Biochemist: The target is the DNA polymerase beta domain protein region: MEEFLYKKNIMKTLREIKLLLAKHKPTLVKKYHINRLGIFGSYVREEQHATSDLDVLIDYDDAPTLLTLIELEYYLSDVIGMKVDLVTTKGIKQQLKERILNEVDYV

The starting nanobody, numbered sequentially along its chain, is: EVQLVESGGGVVQPGGSLRLSCAASGFTIPIAAMYWYRQAAGIERELIASISREGNTFYVDSVKGRFTISRDNSENTMYLQMNSLRAEDTGLYYCAAGTYDGRGNEFYWGQGTLVTVSS

Modelled complex:
């Protein structure tokens, strides 16, 4: 039996990740002034590996500072217990924008 | 080797209380978040509560207000105080823990401790 198969079977599911994010969404709105957040990438496409990072998309009305974005990425990684790659809607590479926005699963 | 060992399960009457513990050992990097899952007979294991390294908590609605999760980061131990227990709380309770570094994520399970709520 392969060790990596057992690790793959113990990963958090997308449903569990959404529950965790939904719990913390009011804090994200109040403290960090974001208006929406969603999950995209490998977890939404069911292509994730045991080592996959979690891709999180945020929207905002007023652009946060770089320090705020770093703090927010750390906060999300803490509450989910996984490494989060935070992406802003304005930060999406143009060639990926349609794909990402079509697949994003908003919380 | 990484180990998560649950304890504190048992038989209790409805309305009663139990306190579960989960002792973690063998981790070479800090534990990021710890979790309690519950599995009733014939049902998939479900997340019921979590606590982050910084102390941020989550509870599913069915246990909110009745269960309290806590952790002691210096001892790598997590607790679940279960009050006002109901028959539907019967099941195996699993501790889980996540870690990550720049290379990836790891997620670990304990063996489970049985909680039976019956009159």
């Amino acid at each position: 039996m392969e060790e990596f198969l057992y690790k793959k079977n113990i990963m958090k599911t997308l449903r569990e990740i959404k529950l965790l994010l939904a719990k913390h969404k009011p804090t994200l709105v109040k403290k960090y002034h974001i208006n929406r957040l969603g999950i995209f990438g490998s977890y939404v496409r069911e292509e994730q590996h045991a080592t996959s990072d979690l891709d999180v998309l945020i929207d905002y009305d007023d652009a946060p500072t770089l320090l705020t974005l770093i703090e927010l990425e750390y906060y999300l990684s803490d509450v989910i217990g996984m490494k989060v790659d935070l992406v802003t809607t304005k930060g999406i590479k143009q060639q990926l924008k349609e794909r990402i926005l079509n697949e994003v699963d908003y919380v | 080797e990484v180990q998560l060992v649950e304890s504190g399960g048992g038989v209790v009457q409805p309305g009663g209380s139990l306190r579960l513990s989960c002792a973690a050992s063998g981790f070479t990097i800090p534990i990021a978040a710890m979790y309690w899952y519950r599995q009733a007979a014939g049902i998939e294991r479900e997340l019921i509560a979590s606590i982050s390294r910084e102390g941020n908590t989550f509870y599913v609605d069915s246990v909110k207000g009745r269960f309290t999760i806590s952790r002691d980061n210096s001892e790598n131990t997590m607790y679940l105080q279960m009050n006002s227990l109901r028959a539907e709380d019967t099941g195996l309770y699993y501790c889980a823990a996540g870690t990550y570094d720049g290379r990836g994520n790891e997620f670990y399970w304990g063996q489970g401790t049985l909680v039976t709520v019956s009159s």

Structural biologist: Every structure and every effect on binding here is a computed prediction, not a measurement.

Biochemist: The first variant changes Ser52 to Gly and Glu54 to Phe in the nanobody's CDR2. Both original residues hydrogen-bond to target Asp78, and Glu54 also to target Tyr74. What happens?

Structural biologist: It ranks far worse than the start. No reliable binding arrangement emerges, so contacts cannot tell us which mutation is responsible.

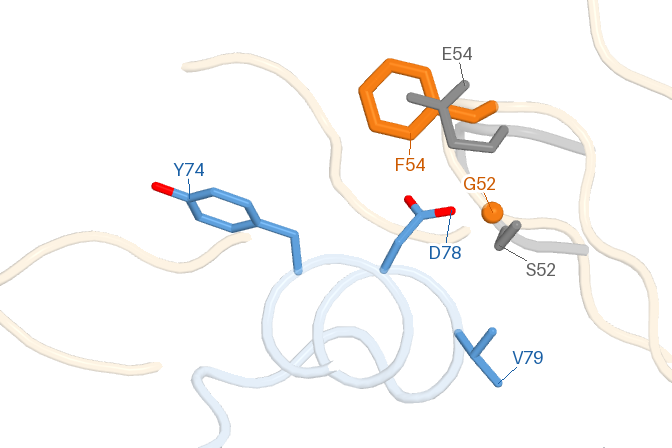
Ser52 to Gly and Glu54 to Phe, with old side chains gray, new ones orange, and target Tyr74, Asp78 and Val79 blue. Throughout, dashed lines are the polar contacts of just the one model drawn; the text goes by what most predictions agree on, which may be fewer bonds.

Biochemist: And Ser52 to Gly alone?

Structural biologist: That also scores far below the start, again without a dependable pose. The serine's hydrogen bond to target Asp78 may be an anchor this design needs.

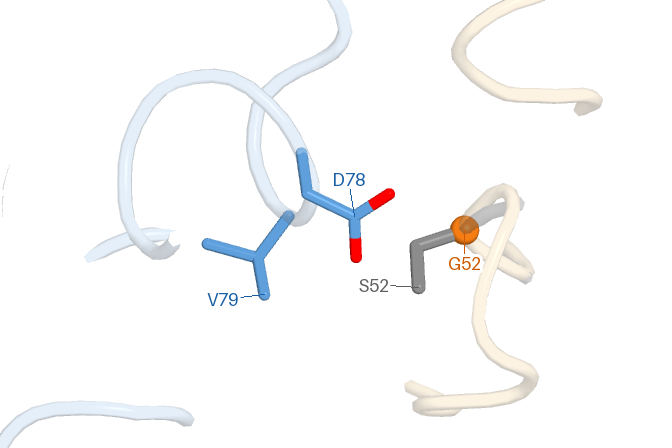
Ser52 to Gly, overlaid on the earlier pose beside target Asp78 and Val79.

Biochemist: Next, Glu54 to Phe comes with Tyr35 to Asp in CDR1. The tyrosine lies against target Lys12, hydrogen-bonding to it and to the target's Ile80 backbone.

Structural biologist: This ranks better and becomes the current lead. Asp35 forms a salt bridge with target Lys12, while Phe54 rests against target Asp78, removing a close pairing of negative charges. Either change could explain the gain.

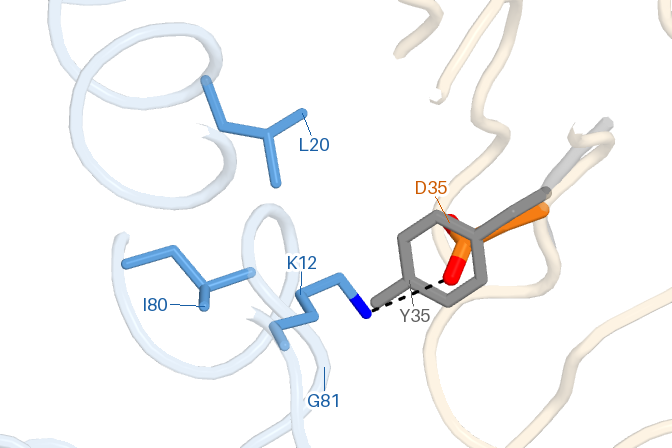
Tyr35 to Asp, with target Lys12, Leu20, Ile80 and Gly81.

Biochemist: What about changing the salt-bridging Asp35 to Tyr again, together with Glu106 to Ser in CDR3? Glu106 has no persistent target contact in this lead.

Structural biologist: The variant scores below the current lead. Tyr35 recovers its old contacts, and Ser106 makes no lasting ones. Losing the salt bridge is the likelier cause, though the mutations are not separated.

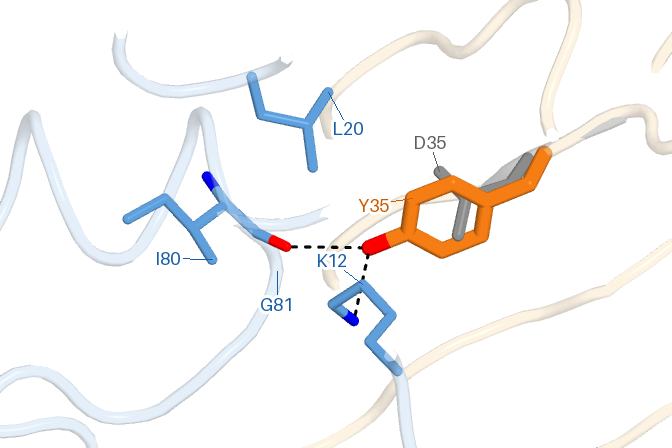
Asp35 to Tyr, with target Lys12, Leu20, Ile80 and Gly81.

Biochemist: How does Ser52 to Gly fare in the current lead, where the serine bonds to target Asp78 and touches target Val79?

Structural biologist: Here it is predicted to be neutral, and is not kept. Gly52 only grazes Asp78, but binder Ala33 gains a backbone hydrogen bond to that residue. Perhaps this lead can better spare the serine: a mutation's effect depends on the surrounding sequence.

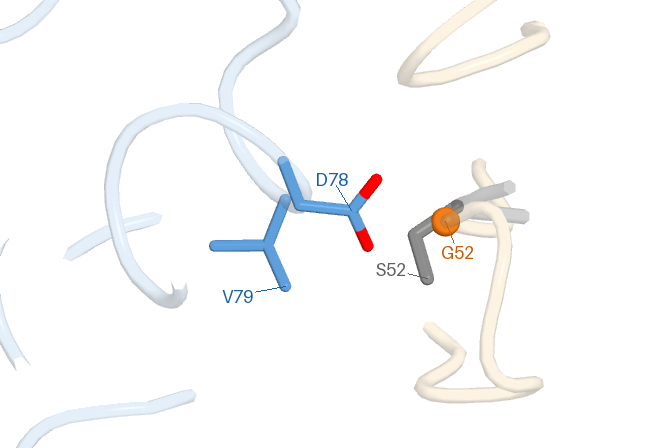
Ser52 to Gly beside target Asp78 and Val79.

Biochemist: Phe58 in CDR2 lies against target Leu19, Leu20 and Lys23. What does Phe58 to Tyr do?

Structural biologist: It ranks about the same, so Phe58 stays. Tyrosine covers the same helical patch, suggesting that the ring matters and the hydroxyl adds little.

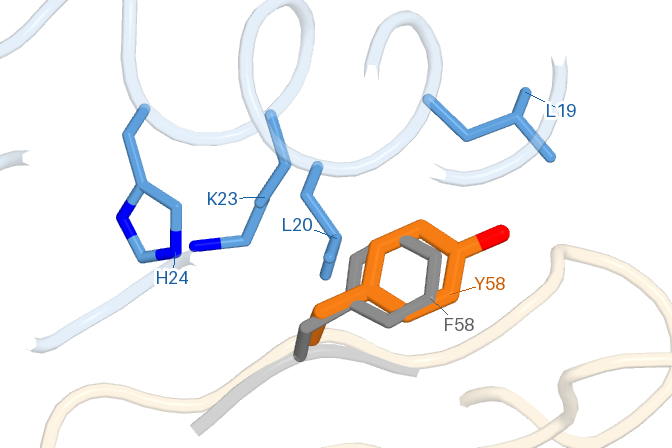
Phe58 to Tyr, with target Leu19, Leu20, Lys23 and His24.

Biochemist: Now Ser52 to His with Asn56 to Phe, also in CDR2. Both old residues touch target Val79, and the serine has its bond to target Asp78.

Structural biologist: The pair is predicted to be strongly deleterious, and the nanobody cannot be placed with confidence. Larger side chains may crowd the target helix, but either could be responsible.

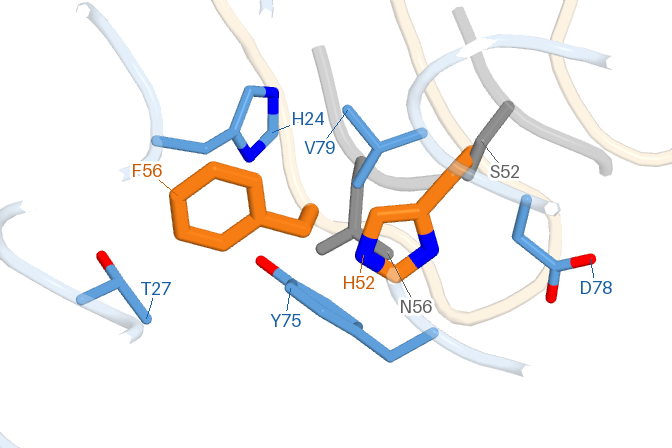
Ser52 to His and Asn56 to Phe, near target His24, Tyr75, Asp78 and Val79.

Biochemist: Further along CDR2, what about Thr57 to Ser and Tyr59 to Glu? They just brush target His24 and Lys23, respectively.

Structural biologist: Together they score level with the current lead and are not kept. Both new residues remain peripheral, which probably explains the tolerance, although several contacts rearrange elsewhere.

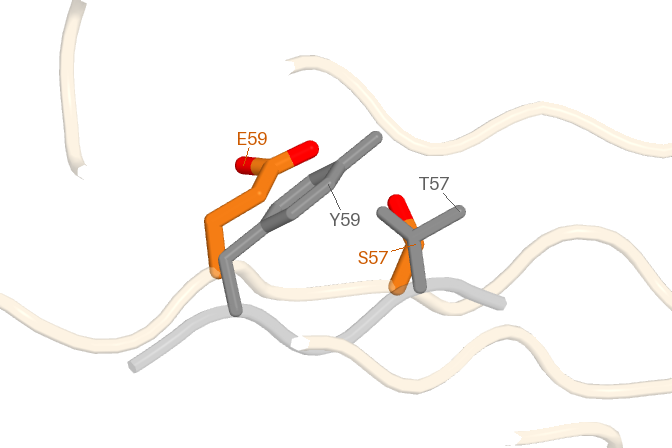
Thr57 to Ser and Tyr59 to Glu, with no target residue near enough to draw.

Biochemist: And binder Phe54 to Ile, replacing the ring that rests on target Asp78?

Structural biologist: It is predicted to be harmless, though Phe54 stays. Isoleucine hardly reaches Asp78, so the ring's contact seems to contribute little.

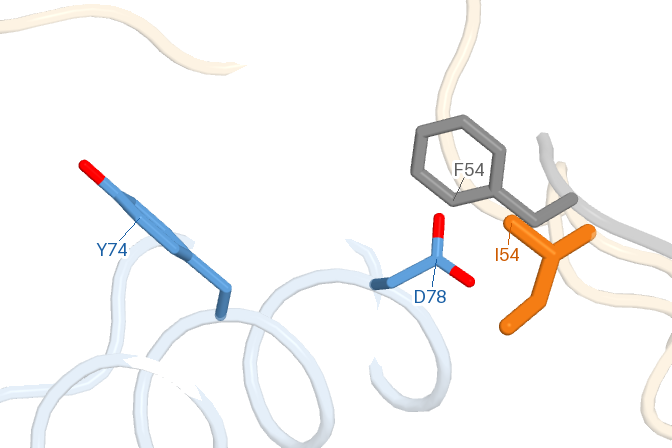
Phe54 to Ile, with target Tyr74 and Asp78.

Biochemist: In CDR3, Tyr100 spreads over target Ser77, Gly81, Met82 and Lys83. What comes of Tyr100 to Gln?

Structural biologist: It ranks worse. Glutamine keeps the contacts with target Gly81 and Met82 and hydrogen-bonds to the Ser77 backbone, but loses Lys83. That bond apparently cannot replace the broad face of a ring.

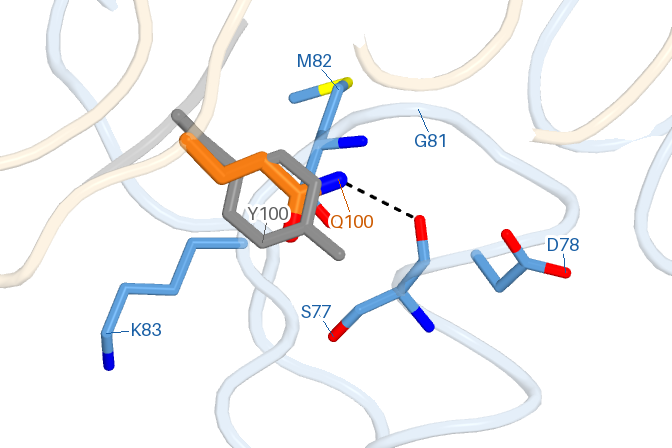
Tyr100 to Gln, with target Ser77, Gly81, Met82 and Lys83.

Biochemist: Suppose that position changes from Tyr100 to Arg, while binder Ser52 to Gly removes the hydroxyl bonded to target Asp78?

Structural biologist: That scores below the current lead. Arg100 lies against target Tyr74 and Ser77, leaving the Gly81 to Lys83 loop, and Gly52 skims target Asp78. Since the glycine alone is neutral in this lead, the arginine is the likely cause.

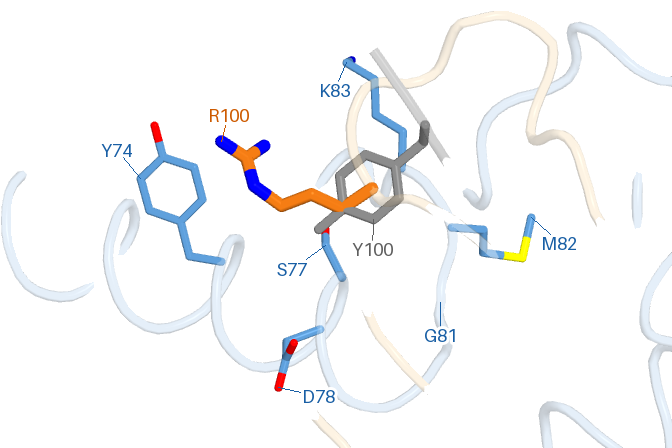
Tyr100 to Arg, with target Tyr74, Ser77, Gly81, Met82 and Lys83.

Biochemist: Ser50 in CDR2 lightly touches target Leu20 and Val79. How does Ser50 to Arg do?

Structural biologist: It ranks far worse, with no trustworthy pose. A long, charged side chain probably does not fit beside those hydrophobic residues.

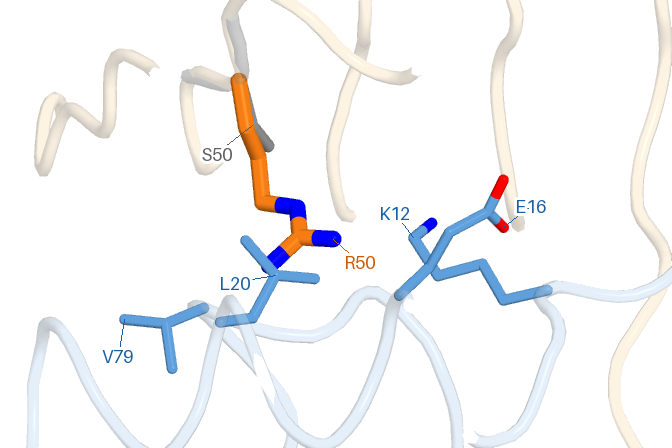
Ser50 to Arg, overlaid on the earlier pose with target Lys12, Glu16, Leu20 and Val79.

Biochemist: What about Tyr108 to Lys in CDR3, where the tyrosine leans on target Lys7?

Structural biologist: It is predicted to be neutral and is not kept. Lys108 only grazes target Asn9. Elsewhere, backbone hydrogen bonds appear while packing against target Gly81 is lost. The Lys7 contact looks dispensable.

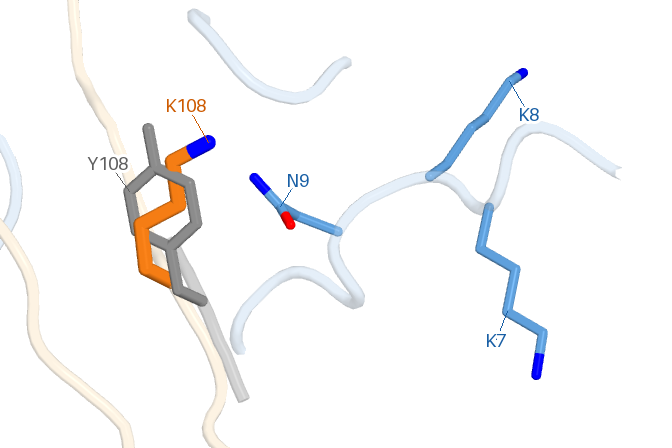
Tyr108 to Lys, with target Lys7, Lys8 and Asn9.

Biochemist: And Arg103 to Gln in the same loop? The arginine scarcely reaches target Thr51.

Structural biologist: The ranking is essentially unchanged, and the current lead stands. Gln103 has no stable target contact, so this position probably contributes little.

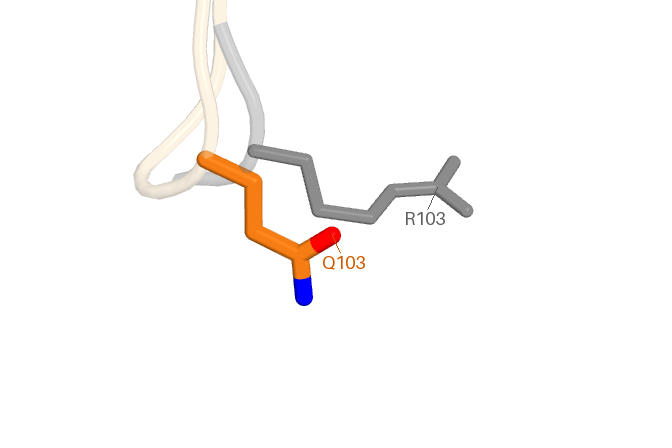
Arg103 to Gln, with no target residue near enough to draw.

Biochemist: Phe107 in CDR3 sits against target Ile10. What does Phe107 to Arg give?

Structural biologist: It is predicted to be beneficial, making this the current lead. Arg107 hydrogen-bonds to the target's Ile10 backbone and lies along its Met11 and Lys12. Binder Asn105 also gains contacts with target Met11 and Ala50. These additions seem to outweigh placing a positive charge near Lys12.

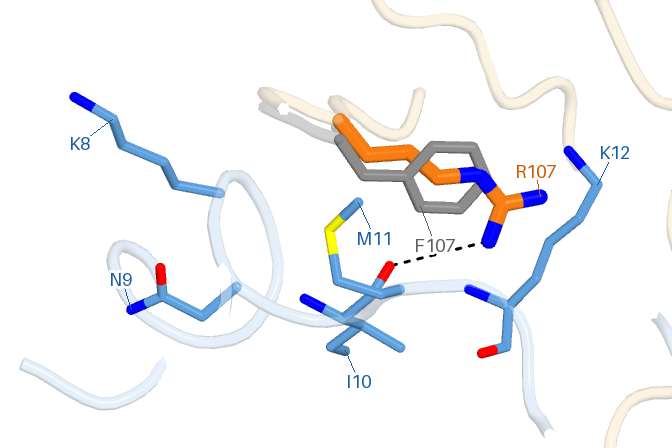
Phe107 to Arg, with target Lys8 through Lys12.

Biochemist: That Asn105 now touches target Met11 and Met82, and hydrogen-bonds to the target backbone at Ala50, Ser52 and Lys83. What about Asn105 to Phe?

Structural biologist: It scores far below the current lead, and its placement is uncertain. A phenyl ring cannot make the amide's hydrogen bonds and may also be too bulky.

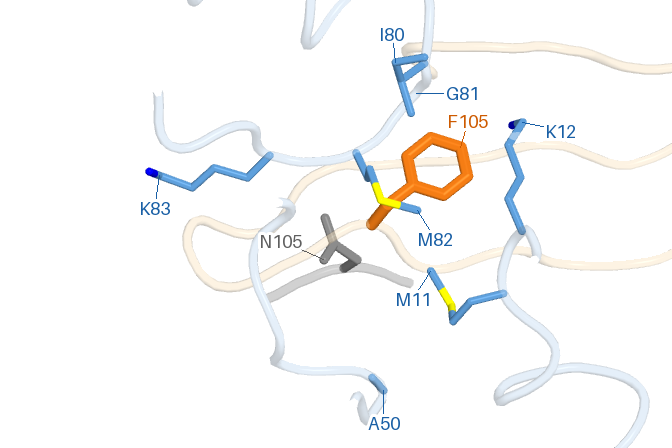
Asn105 to Phe, overlaid on the earlier pose near target Met11, Ala50, Met82 and Lys83.

Biochemist: Back in CDR2, how does Phe54 to Lys fare, where the ring meets target Asp78?

Structural biologist: It ranks about level, so Phe54 remains. Lysine touches Asp78 without a predicted salt bridge, which may be why the opposite charge brings no gain.

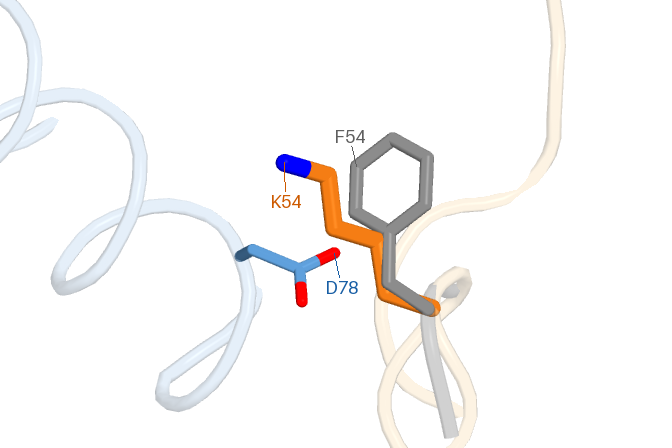
Phe54 to Lys beside target Asp78.

Biochemist: Binder Arg53 hydrogen-bonds to target Asp78 through its own backbone. What happens with Arg53 to His?

Structural biologist: It is predicted to be harmless, but is not carried forward. Some contacts shift elsewhere, yet histidine keeps that backbone bond, so the side chain's identity seems secondary.

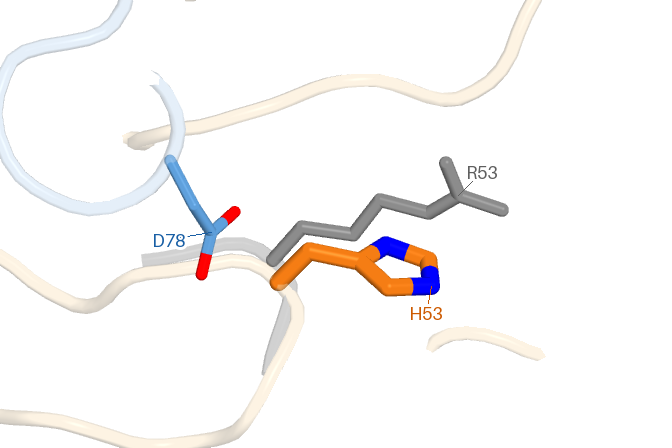
Arg53 to His beside target Asp78.

Biochemist: And Tyr100 to Trp with Arg107 to Glu in CDR3? The tyrosine covers target Ser77 and Gly81 through Lys83, while the arginine runs along target Ile10 through Lys12.

Structural biologist: The variant ranks far worse, and the pose shifts. Trp100 trades target Gly81 for Tyr74, Glu107 forms a salt bridge with target Lys12, and binder Thr57 loses its backbone bond to target Lys23. Either mutation might displace the nanobody, and the new bridge apparently does not compensate.

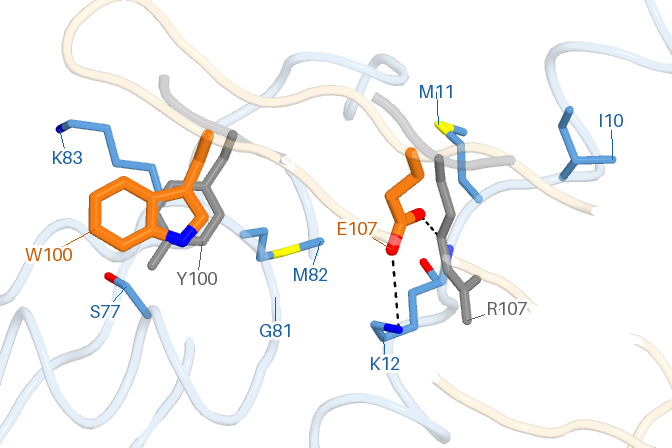
Tyr100 to Trp and Arg107 to Glu, with target Ile10 through Lys12, Ser77 and Gly81 through Lys83.

Biochemist: Which design is best overall?

Structural biologist: The one carrying Tyr35 to Asp, Glu54 to Phe and Phe107 to Arg. It ranks far better than the start, with a confidently predicted interface: EVQLVESGGGVVQPGGSLRLSCAASGFTIPIAAMDWYRQAAGIERELIASISRFGNTFYVDSVKGRFTISRDNSENTMYLQMNSLRAEDTGLYYCAAGTYDGRGNERYWGQGTLVTVSS

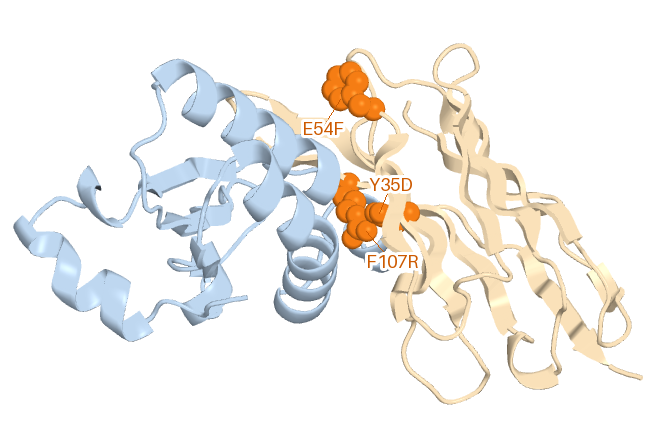
The final complex, with the target pale blue, the nanobody pale orange and the mutated side chains as orange spheres.

Biochemist: So what does this target want from a binder?

Structural biologist: In CDR3, the predictions favor side chains that fit the target's loops: Tyr100 covering target Gly81 through Lys83, the small amide of Asn105 bonding to target backbone, and the long Arg107 reaching the backbone of target Ile10. They also favor Asp35 opposite target Lys12, although that gain comes jointly with replacing binder Glu54. Phenylalanine, isoleucine and lysine serve similarly at 54.

Against the target's helices, binder position 58 accepts either phenylalanine or tyrosine over target Leu19 and Leu20, and framework Tyr37 keeps its hydrogen bond to target Glu16, though its importance is untested. Binder positions 50 and 52 look best kept small, with serine safer than glycine at 52.

In the binder, the predictions disfavor arginine at 50, phenylalanine at 105, and glutamine or probably arginine at 100, as well as His52 paired with Phe56 and Trp100 paired with Glu107.